Target, a thermonuclease family protein from Gammaproteobacteria: MPVFSVTSIIDGDTFAVSPEWKWNGETGTRVRPAGYNAPDLHTAKEQKVKDALSKLINGQQVELRAAYKVDRGRLVCDVFVGSRNLAEFFPEY

Starting binder, a nanobody: EVQLVESGGGLVQPGRSLTLSCAASGFTFHDYLMGWYRQAPGKQRELVAAIILEATNYADSVKGRFTISRDNAKNSIYLQMNSLRPEDTALYYCAALINIGTILKEYWGQGTQVTVSS

A model of the two together, with the target as the first chain:
Amino acid sequence: MPVFSVTSIIDGDTFAVSPEWKWNGETGTRVRPAGYNAPDLHTAKEQKVKDALSKLINGQQVELRAAYKVDRGRLVCDVFVGSRNLAEFFPEY
Amino acid sequence: EVQLVESGGGLVQPGRSLTLSCAASGFTFHDYLMGWYRQAPGKQRELVAAIILEATNYADSVKGRFTISRDNAKNSIYLQMNSLRPEDTALYYCAALINIGTILKEYWGQGTQVTVSS
């Protein structure tokens, strides 16, 4: 998979990339990393996860690996930052 | 040159505590992702604890016993390890993911040995 630039953080488990990803005939800009779940929206805990995600990847390059599905316009896939799966840094909620 | 130097390892009895320290140097650090990994003989290196901004994450096996903290003024992170068990025996590494332009680079310390034995 090519390297993508993160253009914005939407919430604790969703971000946007450029250029568009393409997978199984679909295209889009939103990505949902596999392997963790963010806390419920509108909670202080979710905001901490969103802020941490932004500090780590916003404006950075990520690699989209092992795509599993498209869910409501988001590519569900493994996301790597350098050699590490993004999910290892965030707890399951 | 970025350097990460761990200290605080040693031999301790089960049930005791240790504090590991990791001092970073080579440029000014502010709120980068840092963490502790460990590797026991014959096992894969595993994440123990990570911290970025105020968010922390722990391996299930250490939750409630270990606490990661950061002191940005000293460019250091710490791992408070309580209620140590023999299965915590490992070489503990400090790691940092640092933004260089649009690329995240990984930096690793040399490791500090923790041995928990009767």
């Amino acid at each position: 998979m090519p390297v993508f630039s993160v253009t914005s953080i939407i919430d604790g488990d969703t971000f946007a990339v450029s250029p568009e990803w393409k997978w199984n005939g679909e295209t889009g800009t939103r990505v949902r990393p596999a392997g963790y779940n963010a806390p419920d929206l509108h909670t202080a805990k979710e905001q901490k996860v969103k802020d941490a995600l932004s500090k780590l990847i916003n404006g950075q390059q990520v690699e989209l690996r092992a795509a599993y599905k498209v869910d409501r316009g988001r590519l569900v896939c493994d996301v790597f930052v350098g050699s590490r799966n993004l999910a290892e840094f965030f707890p399951e909620y | 040159e970025v350097q990460l130097v761990e200290s605080g390892g040693g031999l301790v009895q089960p049930g005791r505590s240790l504090t590991l320290s990791c001092a970073a140097s080579g440029f000014t650090f502010h709120d980068y992702l840092m963490g502790w990994y460990r590797q026991a003989p014959g096992k894969q290196r595993e994440l123990v604890a990570a911290i970025i901004l105020e968010a922390t994450n722990y391996a299930d096996s250490v939750k409630g016993r270990f606490t990661i903290s950061r002191d940005n003024a000293k460019n250091s992170i710490y791992l408070q390890m309580n209620s140590l068990r023999p299965e915590d025996t490992a070489l503990y590494y400090c790691a940092a993911l640092i933004n260089i332009g649009t690329i995240l680079k990984e930096y690793w310390g040399q490791g500090t040995q923790v041995t928990v034995s009767s």

The site spans two target helices, one carrying Ala52, Lys55 and Leu56, the other Glu88 and Phe89. Beside them lie a strand with Gln60 and Gln61 and loops with Val81, Arg84, Phe90 and Pro91. Numbering is sequential along each chain, with no antibody scheme applied. Every structure and outcome here is computed, not measured.

## Trial 1

Problem. Binder Glu106, in CDR3, forms a salt bridge with target Arg84. What does Glu106His do?

Solution. Predicted affinity decreases sharply, and no reliable binding arrangement emerges. Losing the negative charge opposite Arg84 is a plausible cause. The starting design remains the baseline.

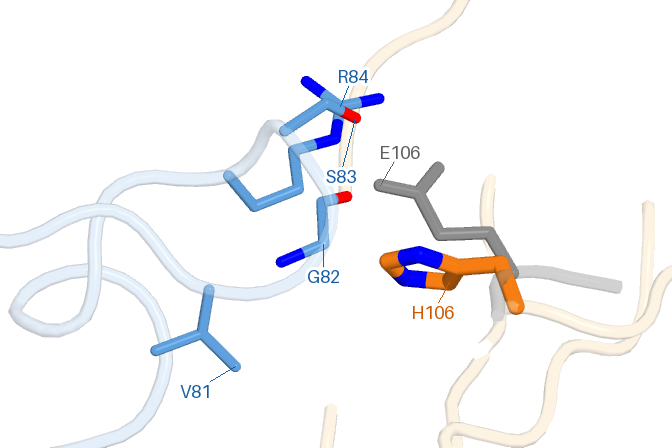
Glu106His near target Ser83 and Arg84, with the old side chain gray, the new one orange and target residues blue. In every panel, a dashed line is a polar contact in that particular model; the text goes by what most predictions agree on, which may be fewer bonds.

## Trial 2

Problem. Binder His30, in CDR1, has no consistent target contact. How does His30Glu fare?

Solution. Predicted affinity is essentially unchanged, so the baseline stays. Although binder Tyr37 now rests against target Arg84, the glutamate finds no steady partner, which probably explains the tolerance.

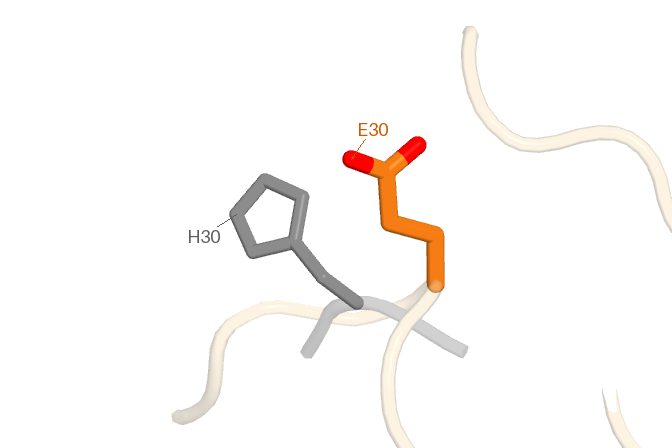
His30Glu, with no target residue close enough to draw.

## Trial 3

Problem. Binder Ile52, in CDR2, sits against target Ala52, Lys55 and Leu56. What follows from Ile52Tyr?

Solution. The mutation is expected to reduce affinity greatly and is discarded. The complex cannot be modelled with confidence; the ring may be too large for this spot against the helix.

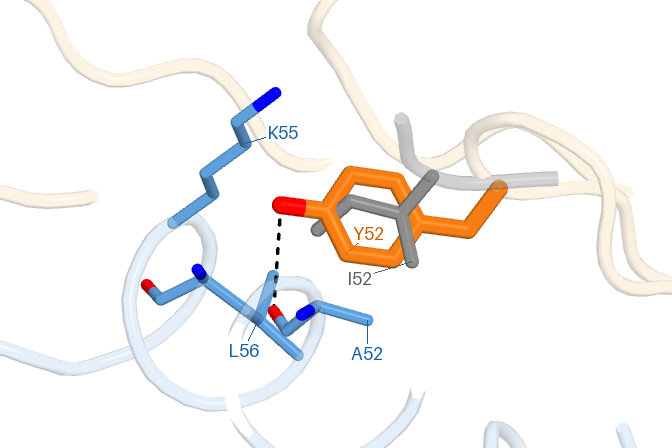
Ile52Tyr with target Ala52, Lys55 and Leu56.

## Trial 4

Problem. In CDR3, Ile103 has no steady partner, while Glu106 pairs with target Arg84. What do Ile103Leu and Glu106Gln do together?

Solution. Predicted affinity decreases steeply, and neither is kept. The binder's placement becomes uncertain. Glutamine keeps glutamate's shape without its charge, echoing trial 1, but Ile103Leu could also contribute.

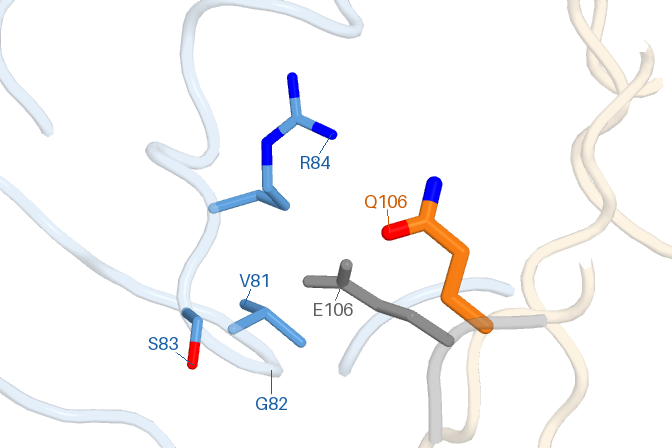
Glu106Gln with target Val81, Gly82, Ser83 and Arg84.

## Trial 5

Problem. Binder Ala55, in CDR2, only grazes target Lys48 and Ala52. What is the effect of Ala55Val?

Solution. The modelled interface improves greatly, making this the baseline. Valine nestles among target Lys48, Val49, Ala52, Phe90 and Pro91, apparently filling a largely nonpolar gap. Binder Tyr37, Ala50 and Ile103 gain contacts with target Arg84, Phe89 and Gln60, respectively. The salt bridge from binder Glu106 disappears, so it seems dispensable in this setting.

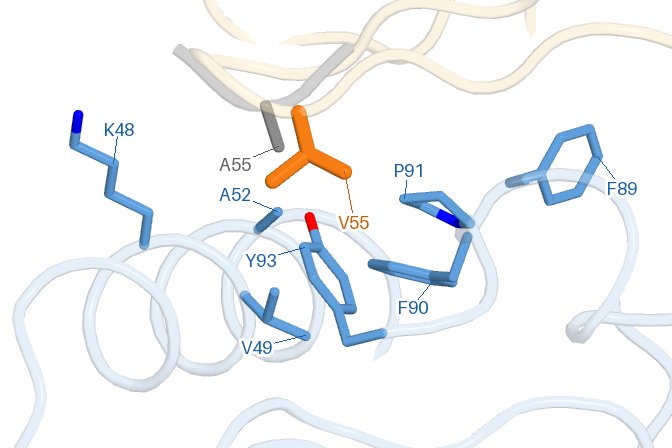
Ala55Val with target Lys48, Val49, Ala52, Phe90 and Pro91.

## Trial 6

Problem. In CDR2, Thr56 brushes target Pro91. Binder Asn57 lies against target Phe89, Phe90 and Pro91 and hydrogen-bonds to the backbone of Glu88 and Phe90. How do Thr56Met and Asn57Leu fare?

Solution. The modelled interface deteriorates severely, and the baseline stands. Methionine makes no lasting contact, while leucine touches target Phe89 and Pro91 but cannot supply asparagine's hydrogen bonds. That loss is a likely cause, though neither mutation is tested alone.

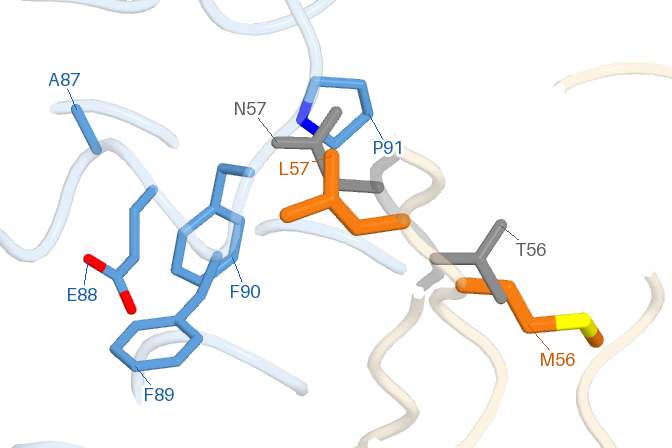
Asn57Leu and Thr56Met with target Glu88, Phe89, Phe90 and Pro91.

## Trial 7

Problem. In CDR2, Leu53 leans on target Asp51, Ala52 and Lys55, and binder Val55 sits between that helix and target Phe90 and Pro91. What do Leu53Asp and Val55Phe do?

Solution. The pair is expected to reduce affinity strongly and is dropped. Aspartate gains a salt bridge to target Lys55 but loses Asp51 and Ala52, while phenylalanine keeps the helix but loses Phe90 and Pro91. The lost packing probably outweighs the new charge pair.

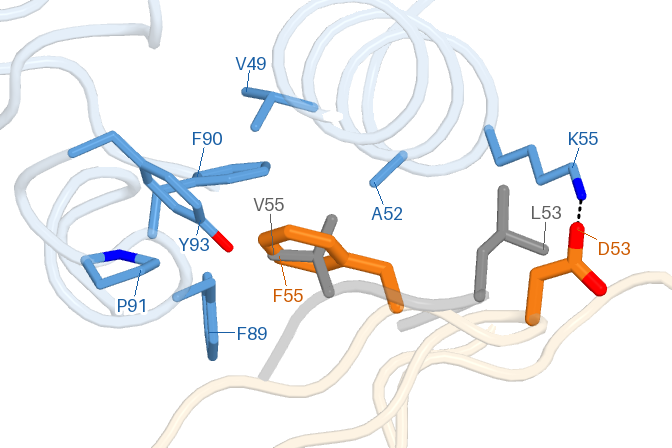
Val55Phe and Leu53Asp with target Val49, Ala52, Lys55 and Phe90.

## Trial 8

Problem. Binder Val55 contacts target Lys48, Val49, Ala52, Phe90 and Pro91. What happens with Val55Trp?

Solution. Predicted affinity decreases, so valine stays. Tryptophan reaches target Lys45 and hydrogen-bonds to the Phe89 backbone, yet binder Tyr37, Ala50 and Leu53 lose contacts. Its bulk may shift the surrounding interface.

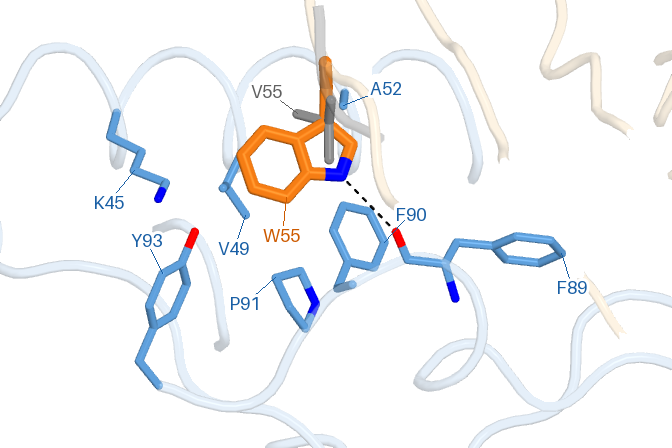
Val55Trp with target Lys45, Val49, Ala52, Phe89 and Phe90.

## Trial 9

Problem. Binder Ile52 still rests on target Ala52, Lys55 and Leu56. How does Ile52Gln compare?

Solution. The modelled interface deteriorates, and isoleucine is retained. Glutamine touches only target Ala52, suggesting that a polar amide is a poor match for the nonpolar surface around Leu56.

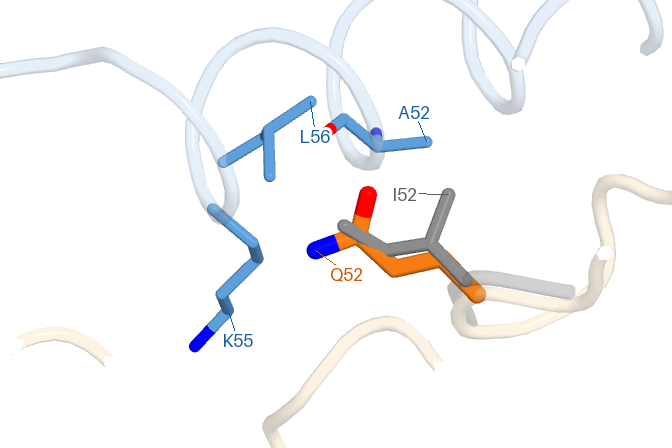
Ile52Gln with target Ala52, Lys55 and Leu56.

## Trial 10

Problem. CDR1's Leu33 contacts target Leu56 and Phe89, and CDR3's Asn99 hydrogen-bonds to target Gln60. What follows from Leu33Tyr with Asn99Arg?

Solution. Predicted affinity decreases, and the baseline holds. Both new side chains hydrogen-bond to the target backbone, tyrosine at Lys55 and Leu56, arginine at Lys55 and Asn58. However, tyrosine leaves target Phe89, and binder Ile52 leaves Lys55. Disturbed packing may be responsible, but the two mutations' effects cannot be separated.

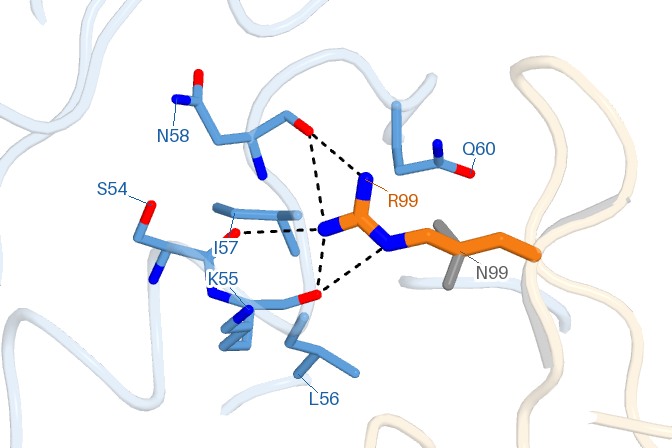
Asn99Arg with target Lys55, Asn58 and Gln60.

## Trial 11

Problem. Binder Asn99 both touches and hydrogen-bonds to target Gln60. What does Asn99Glu do?

Solution. The modelled interface holds about level, and asparagine stays. Glutamate makes the same contacts, so either polar side chain appears to suit target Gln60.

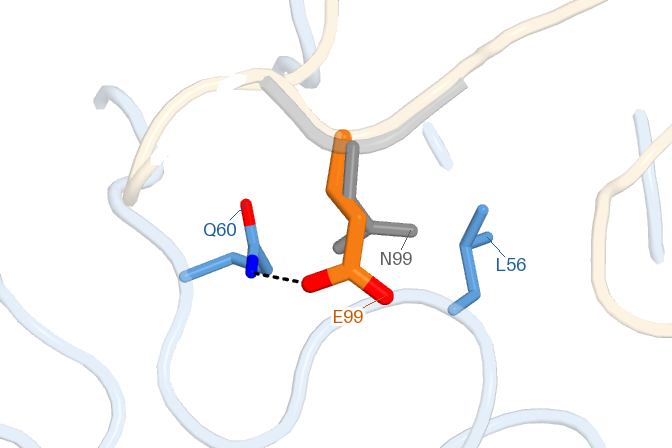
Asn99Glu with target Leu56 and Gln60.

## Trial 12

Problem. CDR1's Phe29 has no steady target contact, and CDR2's Thr56 just reaches target Pro91. How do Phe29Val and Thr56Ile fare?

Solution. Predicted affinity increases, and both join the baseline. Valine stays off the target, isoleucine only skims Pro91, and binder Tyr37, Leu53 and Asn57 lose interactions. The contacts do not explain this gain.

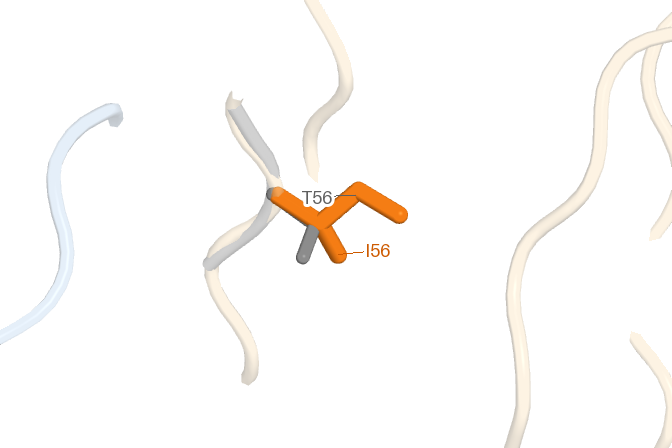
Thr56Ile, with no target residue near enough to show.

## Trial 13

Problem. CDR1's Asp31 lightly touches target Lys55, while binder Val55 meets target Val49, Ala52, Phe90 and Pro91. What do Asp31Trp and Val55Trp do?

Solution. The modelled interface deteriorates markedly, and both are rejected. Binder Trp31 lies against target Lys55. Binder Trp55 adds target Lys45, Tyr93 and a bond to the Phe89 backbone but gives up Pro91, and binder Ala50 again loses Phe89. Crowding would fit trial 8, though Asp31Trp may add to the cost.

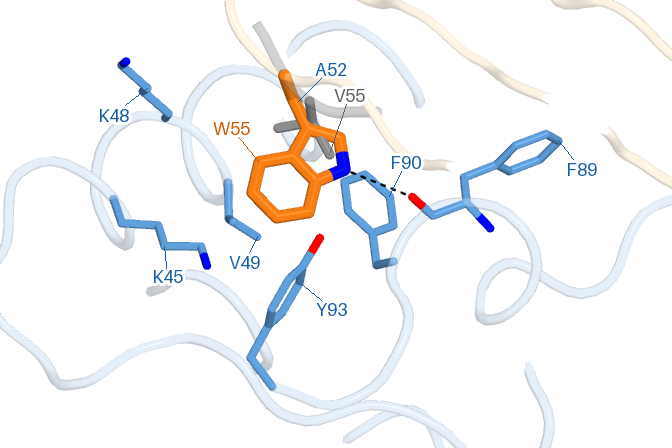
Val55Trp with target Lys45, Val49, Phe89, Phe90 and Tyr93.

## Trial 14

Problem. CDR2's Glu54 forms a salt bridge with target Lys48, and CDR3's Leu104 contacts target Leu56, Gln60 and Val81. What results from Glu54Pro with Leu104Phe?

Solution. Together they are expected to reduce affinity greatly, so neither is carried forward. Proline still touches target Lys48, without the salt bridge, and phenylalanine additionally reaches target Ile57. Lost charge, a constrained CDR2 backbone or extra bulk in CDR3 could each contribute.

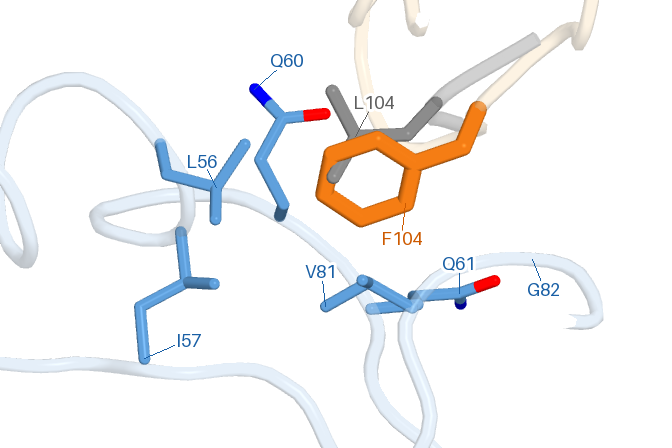
Leu104Phe with target Leu56, Ile57, Gln60 and Val81.

## Trial 15

Problem. Binder Thr102, in CDR3, shares a backbone-to-backbone hydrogen bond with target Gln61. What is the effect of Thr102Arg?

Solution. Predicted affinity stays about the same, as does the bond, which probably needs no particular side chain. The baseline keeps threonine.

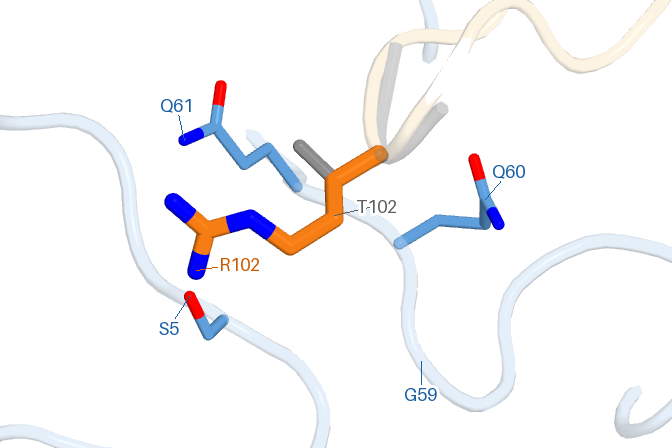
Thr102Arg with target Gly59, Gln60 and Gln61.

## Trial 16

Problem. In CDR3, the Gly101 backbone hydrogen-bonds to target Gln60, and binder Leu104 lies on target Leu56, Gln60 and Val81. How do Gly101Leu and Leu104Val fare?

Solution. The pair is expected to enhance affinity and enters the baseline. Leucine keeps the backbone bond, while valine retains target Gln60 and Val81 but releases Leu56. Binder Asn99 gains a hydrogen bond to the target Lys55 backbone, and binder Glu106 meets target Ser83. The loop may settle more favorably, through either mutation or both.

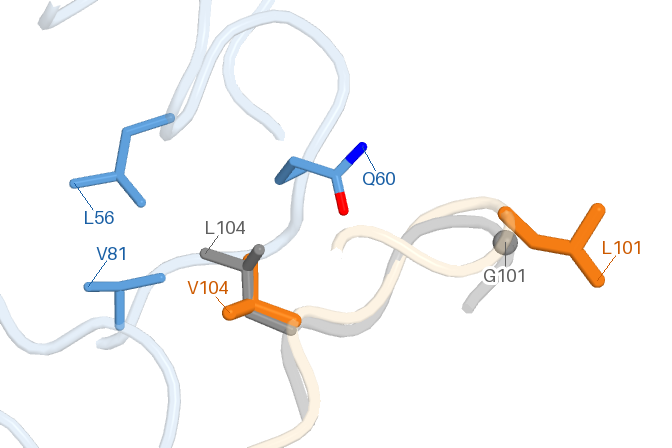
Leu104Val and Gly101Leu with target Leu56, Gln60 and Val81.

## Trial 17

Problem. Binder Ile52 contacts target Ala52, Lys55 and Leu56, and binder Leu101 bonds through its backbone to target Gln60. What do Ile52Phe and Leu101Asp do?

Solution. Predicted affinity decreases, leaving the baseline in place. Both positions keep their partners, and binder Leu53 regains target Ala52, but binder Val55 loses Pro91. The ring may displace CDR2, consistent with trial 3, although aspartate could also matter.

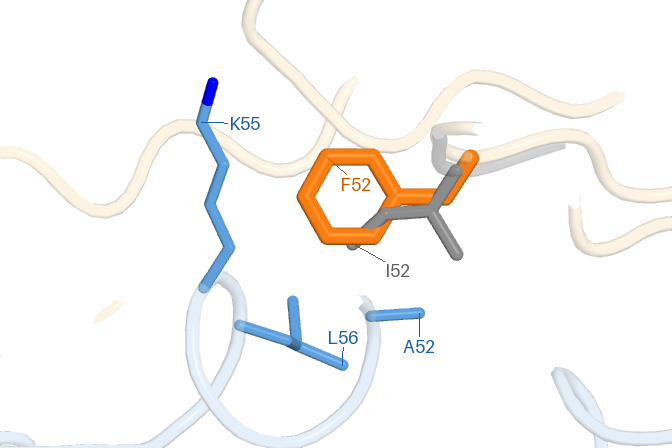
Ile52Phe with target Ala52, Lys55 and Leu56.

## What the target wants

The best design is that of trial 16, carrying Phe29Val, Ala55Val, Thr56Ile, Gly101Leu and Leu104Val. Its interface is modelled with confidence, and its predicted affinity is far above that of the start.

Final sequence: EVQLVESGGGLVQPGRSLTLSCAASGFTVHDYLMGWYRQAPGKQRELVAAIILEVINYADSVKGRFTISRDNAKNSIYLQMNSLRPEDTALYYCAALINILTIVKEYWGQGTQVTVSS

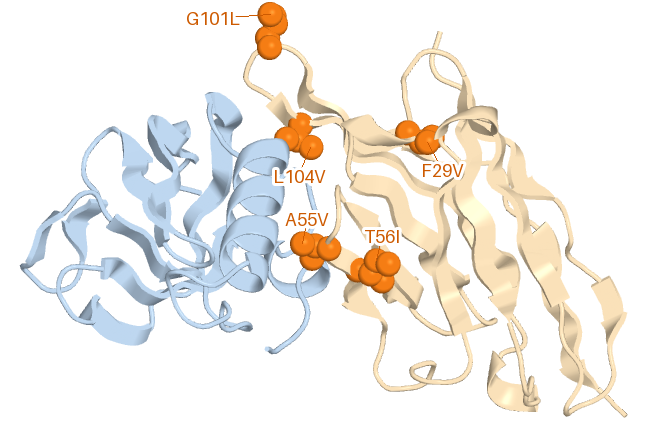
The final complex, target pale blue and binder pale orange, with side chains that differ from the start as orange spheres.

The predictions favor compact aliphatic side chains in CDR2: Val55 between target Val49, Ala52, Phe90 and Pro91, and binder Ile52 against target Ala52, Lys55 and Leu56. Binder Leu33 and Leu97 cover target Leu56 and Phe89, while binder Leu53 extends the packing along the helix.

Around this core, the favored design keeps polar pairings, listed binder first: Asn57 with the Glu88 backbone, Tyr37 with Glu88, Glu54 with Lys48, and Glu106 with Ser83 and Arg84. The evidence for Asn57 and Glu54 comes from paired mutations. CDR3 holds target Gln60 and Gln61 largely through its backbone, tolerates Glu99 or Arg102, and does best with Leu101 and Val104 together.

The predictions disfavor aromatic rings at binder positions 52 and 55, glutamine at 52, and variants that remove Glu54, Asn57 or Glu106. Added hydrogen bonds or salt bridges do not appear to compensate for disturbed packing in the core.